A helical surface that mixes leucines with arginines, glutamates and glutamines poses a chemical problem: a binder must cover the hydrocarbon without stripping the polar groups of water or bonding partners. Here that surface belonged to a TolC family protein from Deinococcus, possibly a single domain of it, and the binder was a 78-residue helical minibinder. Every structure and binding effect described here was predicted by computation, not measured.

Target sequence: MTFPLLTLTTENLQDATVELCRATNELERSARVLAEVKFELEGQEASLITAGVEGKNEAERKANLRLKLAKKYAELHGAELGAAQARRDVEVARIQLDGLRYQLRLLEVRQGGRA

Starting binder: MSDEEILKQLLPNKLVMEIFLDANGGNSFLKEIKEFAKDTIQRILRVMKNIYKKLGKEEEYEKIKKKADKKIEEYEKQ

The predicted pose of the binder on its target:
Amino acid sequence: MTFPLLTLTTENLQDATVELCRATNELERSARVLAEVKFELEGQEASLITAGVEGKNEAERKANLRLKLAKKYAELHGAELGAAQARRDVEVARIQLDGLRYQLRLLEVRQGGRA
Amino acid sequence: MSDEEILKQLLPNKLVMEIFLDANGGNSFLKEIKEFAKDTIQRILRVMKNIYKKLGKEEEYEKIKKKADKKIEEYEKQ
């Protein structure tokens, strides 16, 4: 945990809430992209295997399949990184909101606790 | 910080949370935001109750509480 806690203000509360909305939307979008890329890659693998992959042995055939799909595997990696970042953004947004709520709890205790 | 200053800070916070509670986004993630808003409103009301009691203004608090409770009930019926 490396982010400082926000001071409880109306602006910070509203901004943190809006950011959770934004981050959650991005997570849903990036998850759909990842699923689409995975589906496309599986289809292209099946097509190439059915058509026959060149190679003298299994290791060479696997290497040739990987080379033919290199751009698709790179696309998959990018989608995985995007989804991972979106998950972290949601986590950060939740931590910020929890911090603001914690400051409100402290205020409750002070009002009820009589110092 | 004085009791009046605390109320001045809390009232806008409550109103913003009520706006989020009323939002019509239609997505599953919106439920998480609305649950946070409900919980935050209820915590603010508890602080306000104590302050209004100290100021001898419990009737003003009860009006605020009734309006907020109605909004929470409307959300919970969905």
């Amino acid at each position: 945990m490396t982010f400082p806690l926000l001071t409880l203000t109306t602006e910070n509360l509203q901004d943190a809430t809006v950011e959770l909305c934004r981050a959650t939307n991005e997570l849903e979008r990036s998850a759909r992209v990842l699923a689409e890329v995975k589906f496309e890659l599986e289809g292209q693998e099946a097509s190439l295997i059915t058509a026959g992959v060149e190679g003298k042995n299994e290791a060479e055939r696997k290497a040739n399949l990987r080379l033919k799909l290199a751009k698709k595997y790179a696309e998959l990696h990018g989608a995985e990184l995007g989804a991972a970042q979106a998950r972290r953004d949601v986590e950060v947004a939740r931590i910020q909101l929890d911090g603001l709520r914690y400051q409100l709890r402290l205020l409750e205790v002070r009002q009820g606790g009589r110092a | 910080m004085s009791d009046e200053e605390i109320l001045k800070q809390l009232l806008p916070n409550k109103l913003v949370m009520e706006i989020f509670l009323d939002a019509n986004g239609g997505n599953s993630f919106l439920k998480e935001i609305k649950e946070f808003a409900k919980d935050t409103i209820q915590r603010i009301l508890r602080v306000m109750k104590n302050i209004y009691k100290k100021l001898g203004k419990e009737e003003e608090y009860e009006k605020i509480k009734k309006k907020a409770d109605k909004k929470i009930e409307e959300y919970e019926k969905q």

At the start, the binder's first helix lay mainly along target residues Thr10 to Val18. Its second ran from target Leu20 and Arg94 toward Leu107 and Gln111. Each variant was made by mutating the parent sequence, meaning the best binder up to that point.

V16H with R43H ranked lower than the starting sequence. Binder Val16 had rested against target Thr10 and Gln14, and binder Arg43 against the like-charged target Arg101. Histidine might have eased that repulsion, but the variant had no reliable bound structure to show what either ring did.

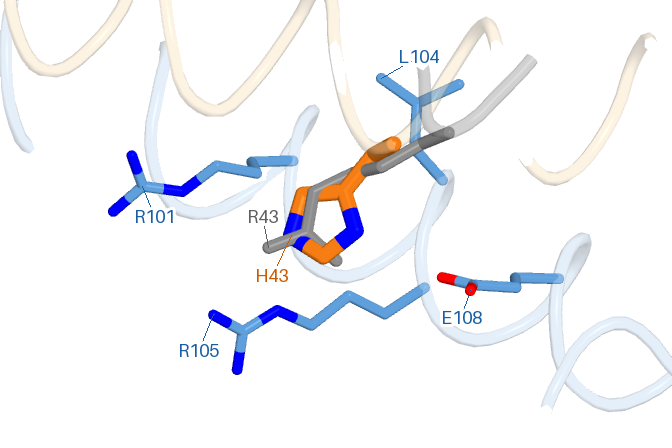
R43H near target Arg101, Leu104, Arg105 and Glu108, with the old side chain gray, the new one orange and target residues blue. The close-ups each come from a single predicted structure, whose polar contacts are dashed; some don't hold up in repeat predictions, and the text doesn't count them.

N13V with F36I ranked about level with the parent sequence, which was retained. Binder Val13 still touched target Thr10 but lacked asparagine's hydrogen bonds, and binder Ile36 kept target Leu97 and Arg101. Both positions lost target Leu13. A new hydrogen bond from binder Thr40 to target Arg101 may have compensated.

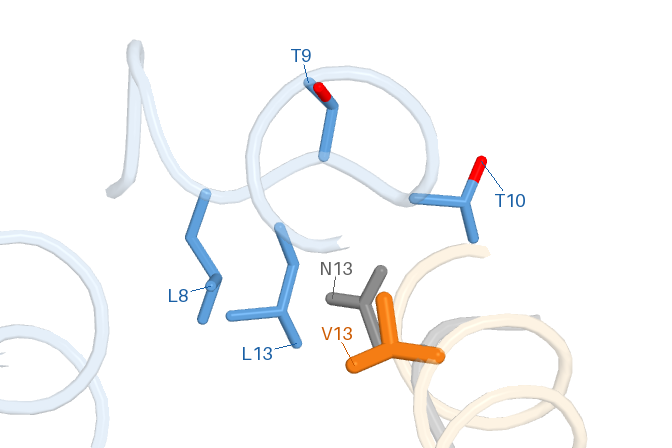
N13V beside target Leu8, Thr9, Thr10 and Leu13.

F29N and K54Q left the ranking essentially unchanged and were not kept. Binder Asn29 hydrogen-bonded to target Glu28, which phenylalanine had only grazed, while position 54 stayed peripheral. The binder shifted, gaining a salt bridge from its Asp3 to target Arg110 but losing the hydrogen bonds from its Asn13 to target Thr10, apparently an even trade.

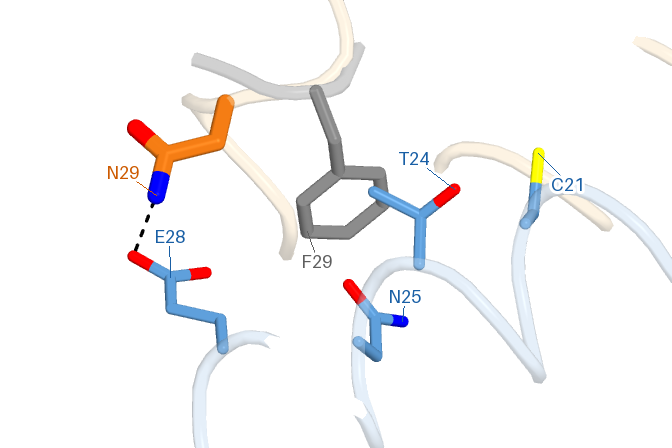
F29N beside target Cys21, Thr24, Asn25 and Glu28.

The variant carrying Q9H and R43H ranked lower. Binder Gln9 had only brushed target Thr10, whereas binder Arg43 had leaned on target Arg101, and neither histidine could be placed with confidence. A second decline involving R43H cast suspicion on that mutation, though it was never tested alone.

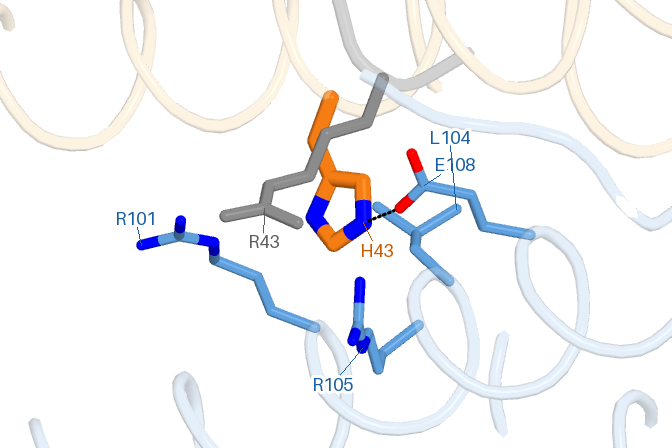
R43H with target Arg101, Leu104, Arg105 and Glu108.

F20Y with V47E ranked lower too, and gave no dependable complex. Binder Phe20 had covered target Gln14, Thr17 and Val18, and binder Val47 had met target Leu107, Glu108 and Gln111. A carboxylate between a leucine and another glutamate was plausibly costly, although the tyrosine hydroxyl could also have contributed.

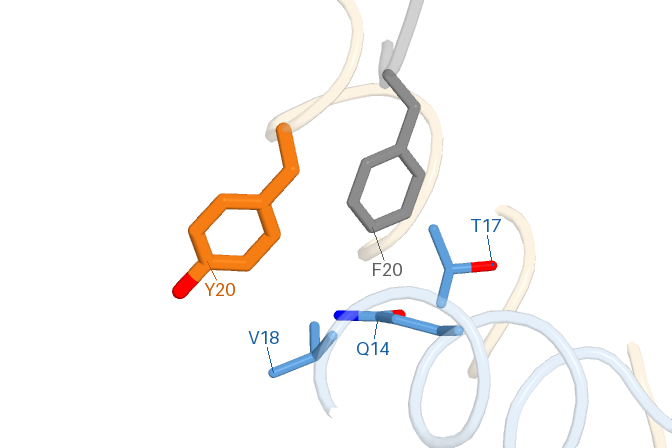
F20Y overlaid on the parent pose, near target Gln14, Thr17 and Val18.

V16F with S28A ranked higher and became the parent sequence. Binder Phe16 lay against target Gln14, giving up valine's contact with target Thr10, while loop position 28 made no lasting contact before or after. Binder Leu10 reached target Leu8 and binder Thr40 reached target Leu13, although binder Asn13 lost its hydrogen bonds to target Thr10. Added nonpolar packing may have outweighed that loss, but neither mutation could be credited alone.

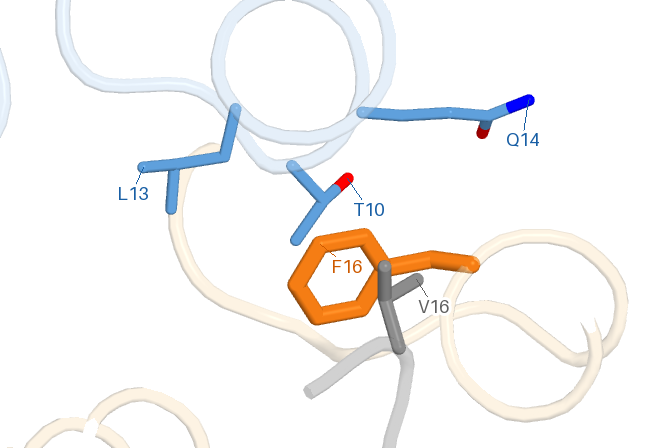
V16F beside target Thr10, Leu13 and Gln14.

Against this new parent, F29N with I51Y ranked lower. Binder Phe29 had touched target Thr24 and binder Ile51 target Gln111, and neither replacement held a steady contact. New packing from binder Asp3 and Leu7 seemed insufficient to compensate. F29N had earlier been part of a neutral pair, so the cost may have come from I51Y or the changed background.

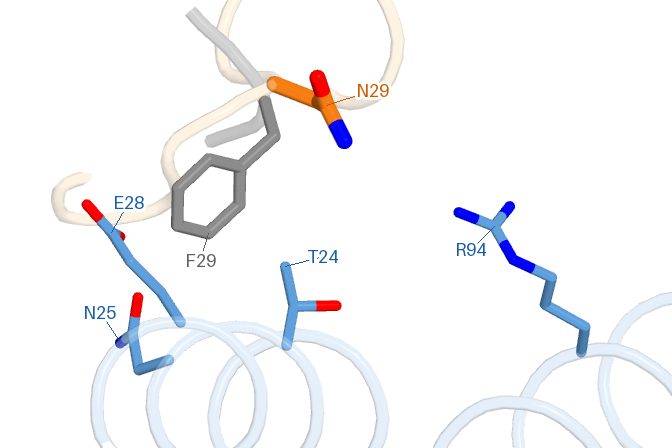
F29N near target Thr24, Asn25, Glu28 and Arg94.

M1Y with V47E ranked far lower, with no trustworthy placement on the target. Binder Met1 had merely skimmed the target's N-terminal residues, while binder Val47 had sat against target Leu107 and Glu108. Glutamate at 47, now shared by two lower-ranked variants, was the likelier cause.

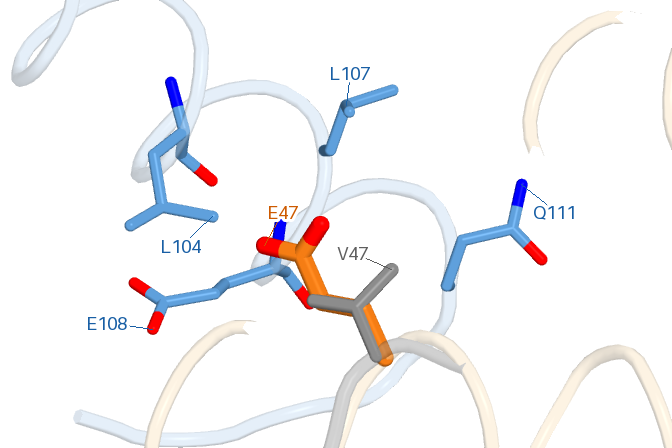
V47E overlaid on the parent pose, near target Leu104, Leu107, Glu108 and Gln111.

Combining L10Q and I44A gave a far lower rank and left the bound arrangement uncertain. Binder Leu10 had bridged target Leu8 and Leu107, and binder Ile44 had covered target Leu104. One mutation made a side chain polar and the other shortened one, so both probably reduced the burial of these leucines.

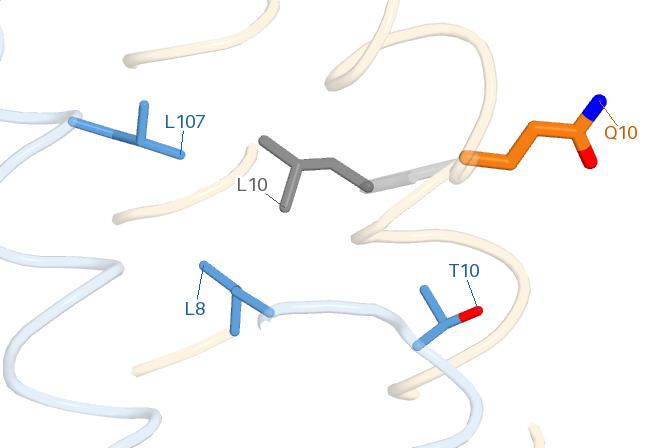
L10Q overlaid on the parent pose, near target Leu8, Thr10 and Leu107.

F16K with R46Y also ranked far lower. Binder Phe16 had rested on target Gln14, whereas binder Arg46 had scarcely reached target Arg114 and Ala115. Exchanging an interface ring for a charge seemed the larger disturbance, but there was no reliable structure to confirm it.

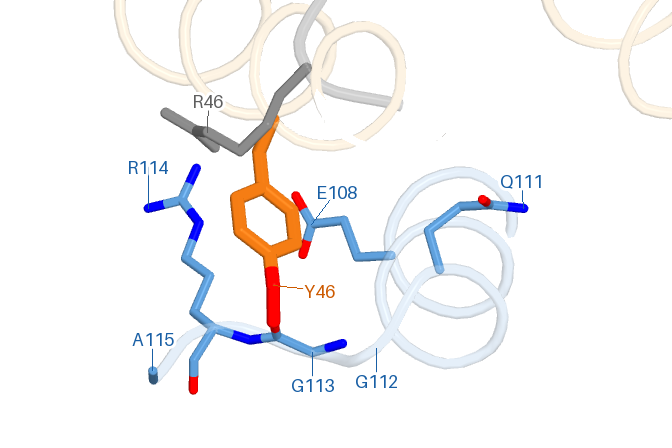
R46Y near target Glu108 and the stretch from Gln111 to Ala115.

The L15H and I33F variant ranked far below the parent sequence and could not be positioned confidently. Binder Leu15 had touched target Gln14, and binder Ile33 had fitted against target Leu20 and Cys21. Phenylalanine may have been too bulky there, though the more polar residue at 15 was another possible cause.

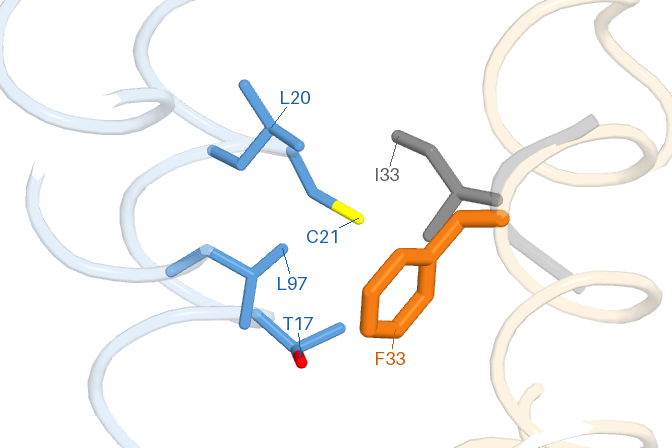
I33F overlaid on the parent pose, near target Thr17, Leu20, Cys21 and Leu97.

F29A with T40M ranked higher, and both mutations were carried forward. Binder Thr40 had touched target Leu13, whereas methionine extended to target Arg101 and Leu104. Its flexible nonpolar chain plausibly suited both the leucine and the hydrocarbon stem of the arginine. Binder Ala29 only grazed target Thr24, where phenylalanine had packed, and binder Asn13 recovered its hydrogen bonds to target Thr10. Either mutation could have helped the helices settle.

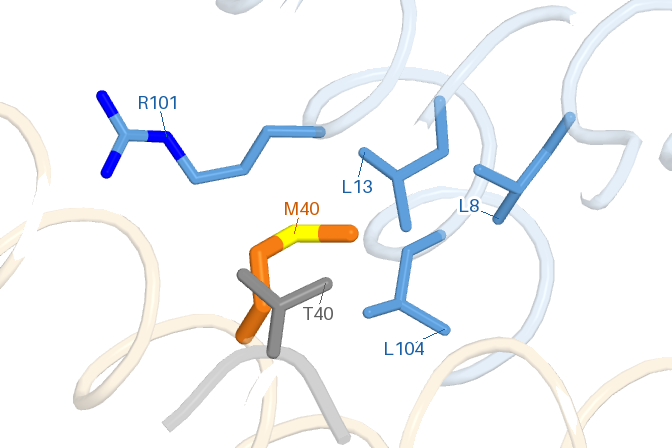
T40M among target Leu8, Leu13, Arg101 and Leu104.

Q9E with F36L ranked lower than the updated parent. Binder Gln9 had by now been hydrogen-bonding to the backbone of target Leu5 and Leu8, and glutamate, which lacks the amide donor, lost those bonds. Binder Leu36 kept target Arg101 but not the phenylalanine's contact with target Leu97. Either loss could account for the decline.

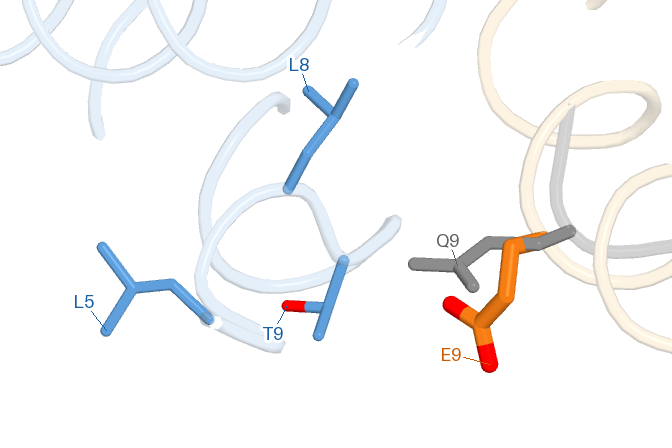
Q9E beside target Leu5, Leu8 and Thr9.

A29D with M40L likewise ranked lower. Binder Asp29 lost alanine's light contact with target Thr24 and Glu28, perhaps repelled by the glutamate. Binder Leu40 kept target Leu104 but exchanged target Arg101 for Leu13, suggesting that a branched chain could not match methionine's reach. Binder Glu32 also stopped packing against target Arg94.

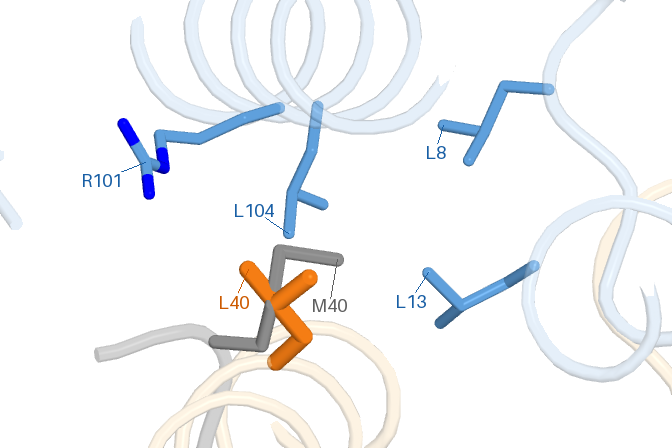
M40L among target Leu8, Leu13, Arg101 and Leu104.

Pairing P12H with F36T lowered the rank. Binder His12 still met target Thr10, and binder Thr36 still met target Leu97 and Arg101, so the direct contacts did not explain it. Threonine presumably covered less surface than the ring. Elsewhere, binder Ile6 lost target Leu107 and binder Arg43 lost target Arg101, while contacts appeared farther along the second helix.

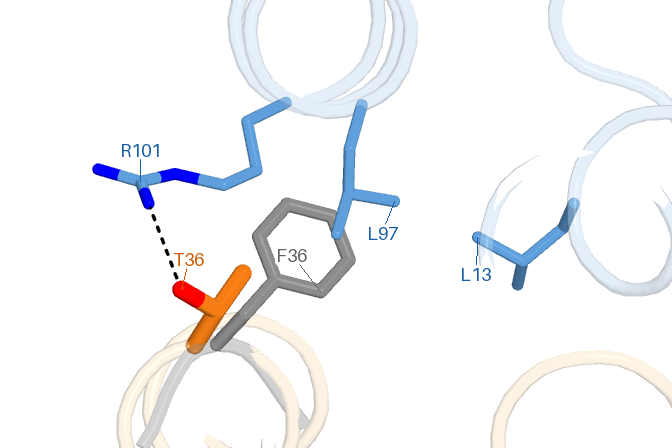
F36T beside target Leu13, Leu97 and Arg101.

F20S with V47K ranked far lower and yielded no credible complex. Serine removed the binder ring that had covered target Thr17 and Cys21. Lysine might have paired with target Glu108, but it also brought charge to target Leu107, where valine had packed. The result fitted a nonpolar preference at 47, although the lost ring could equally have been responsible.

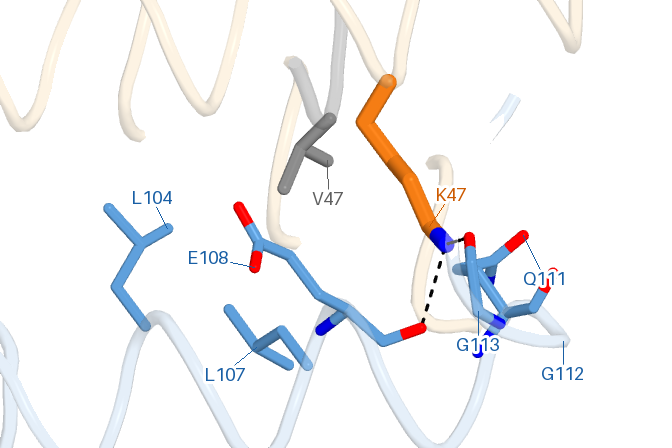
V47K near target Leu104, Leu107, Glu108 and Gln111.

F16M with R43M ranked about the same, so the parent sequence stood. Binder Met16 kept target Gln14 and swapped target Thr17 for Thr10. Binder Met43 preserved packing against target Arg101 and Leu104, while shedding both a salt bridge to target Glu108 and a like-charge approach to target Arg105. Those electrostatic changes may have cancelled.

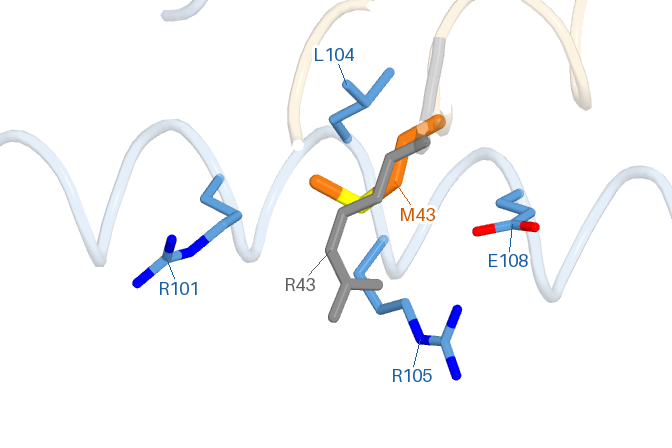
R43M beside target Arg101, Leu104, Arg105 and Glu108.

V47I with N50K ranked higher and was adopted. Binder Ile47 met the same target residues as valine, Leu107 and Glu108, with an extra carbon to offer. Binder Lys50 lay against target Gln111, which asparagine had hardly reached. Farther away, binder Asn27 gained packing against target Cys21 and a hydrogen bond to target Asn25, while the first helix lost some contact with target Thr10 and Thr17. Fuller packing was a reasonable explanation, but the two mutations were not separated.

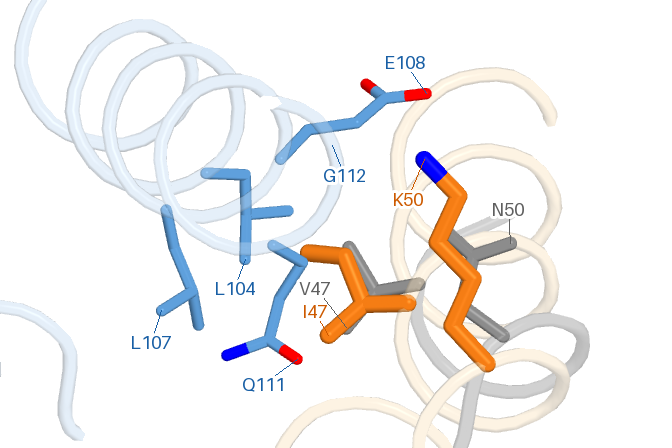
V47I and N50K beside target Leu104, Leu107, Glu108, Gln111 and Gly112.

This variant was the best overall. It carried V16F, S28A, F29A, T40M, V47I and N50K, ranked far higher than the start, and had a confidently predicted interface.

Final binder: MSDEEILKQLLPNKLFMEIFLDANGGNAALKEIKEFAKDMIQRILRIMKKIYKKLGKEEEYEKIKKKADKKIEEYEKQ

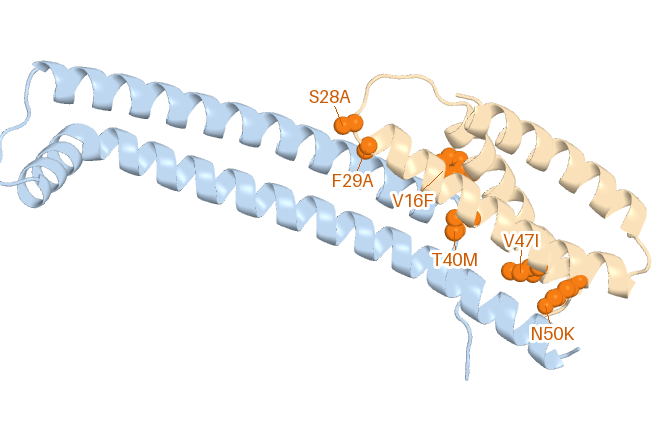
The whole final complex, with the target pale blue, the binder pale orange and side chains that differ from the start as orange spheres.

The predictions favored a binder that covered the target's leucines with nonpolar side chains: Ile6, Leu10 and Ile47 on target Leu107, Met40 and Ile44 on target Leu104, Phe16, Met17 and Phe36 on target Leu13, and Ile33 on target Leu20, with Phe20 over target Thr17 nearby. They leaned toward a large hydrophobe at binder position 16, a small residue at 29, an aromatic ring at 36, a long flexible chain at 40 and a branched aliphatic one at 47. At 43, a long chain seemed to matter more than charge. Around this core, binder Asn13 hydrogen-bonded to the target backbone and binder Lys50 reached target Gln111. Salt bridges joined binder Glu32 to target Arg94, binder Asp39 to target Arg101, and binder Arg43 and Arg46 to target Glu108.

Because mutations always came in pairs, each single-position preference remained an inference. With that caution, the predictions disfavored binders with charge at 16 or 47, histidine at 43, acids at 9 or 29, extra bulk at 33, or smaller or more polar side chains at 10, 20 and 44. At 36, isoleucine appeared tolerable, but variants with leucine or threonine ranked below a parent that kept the ring.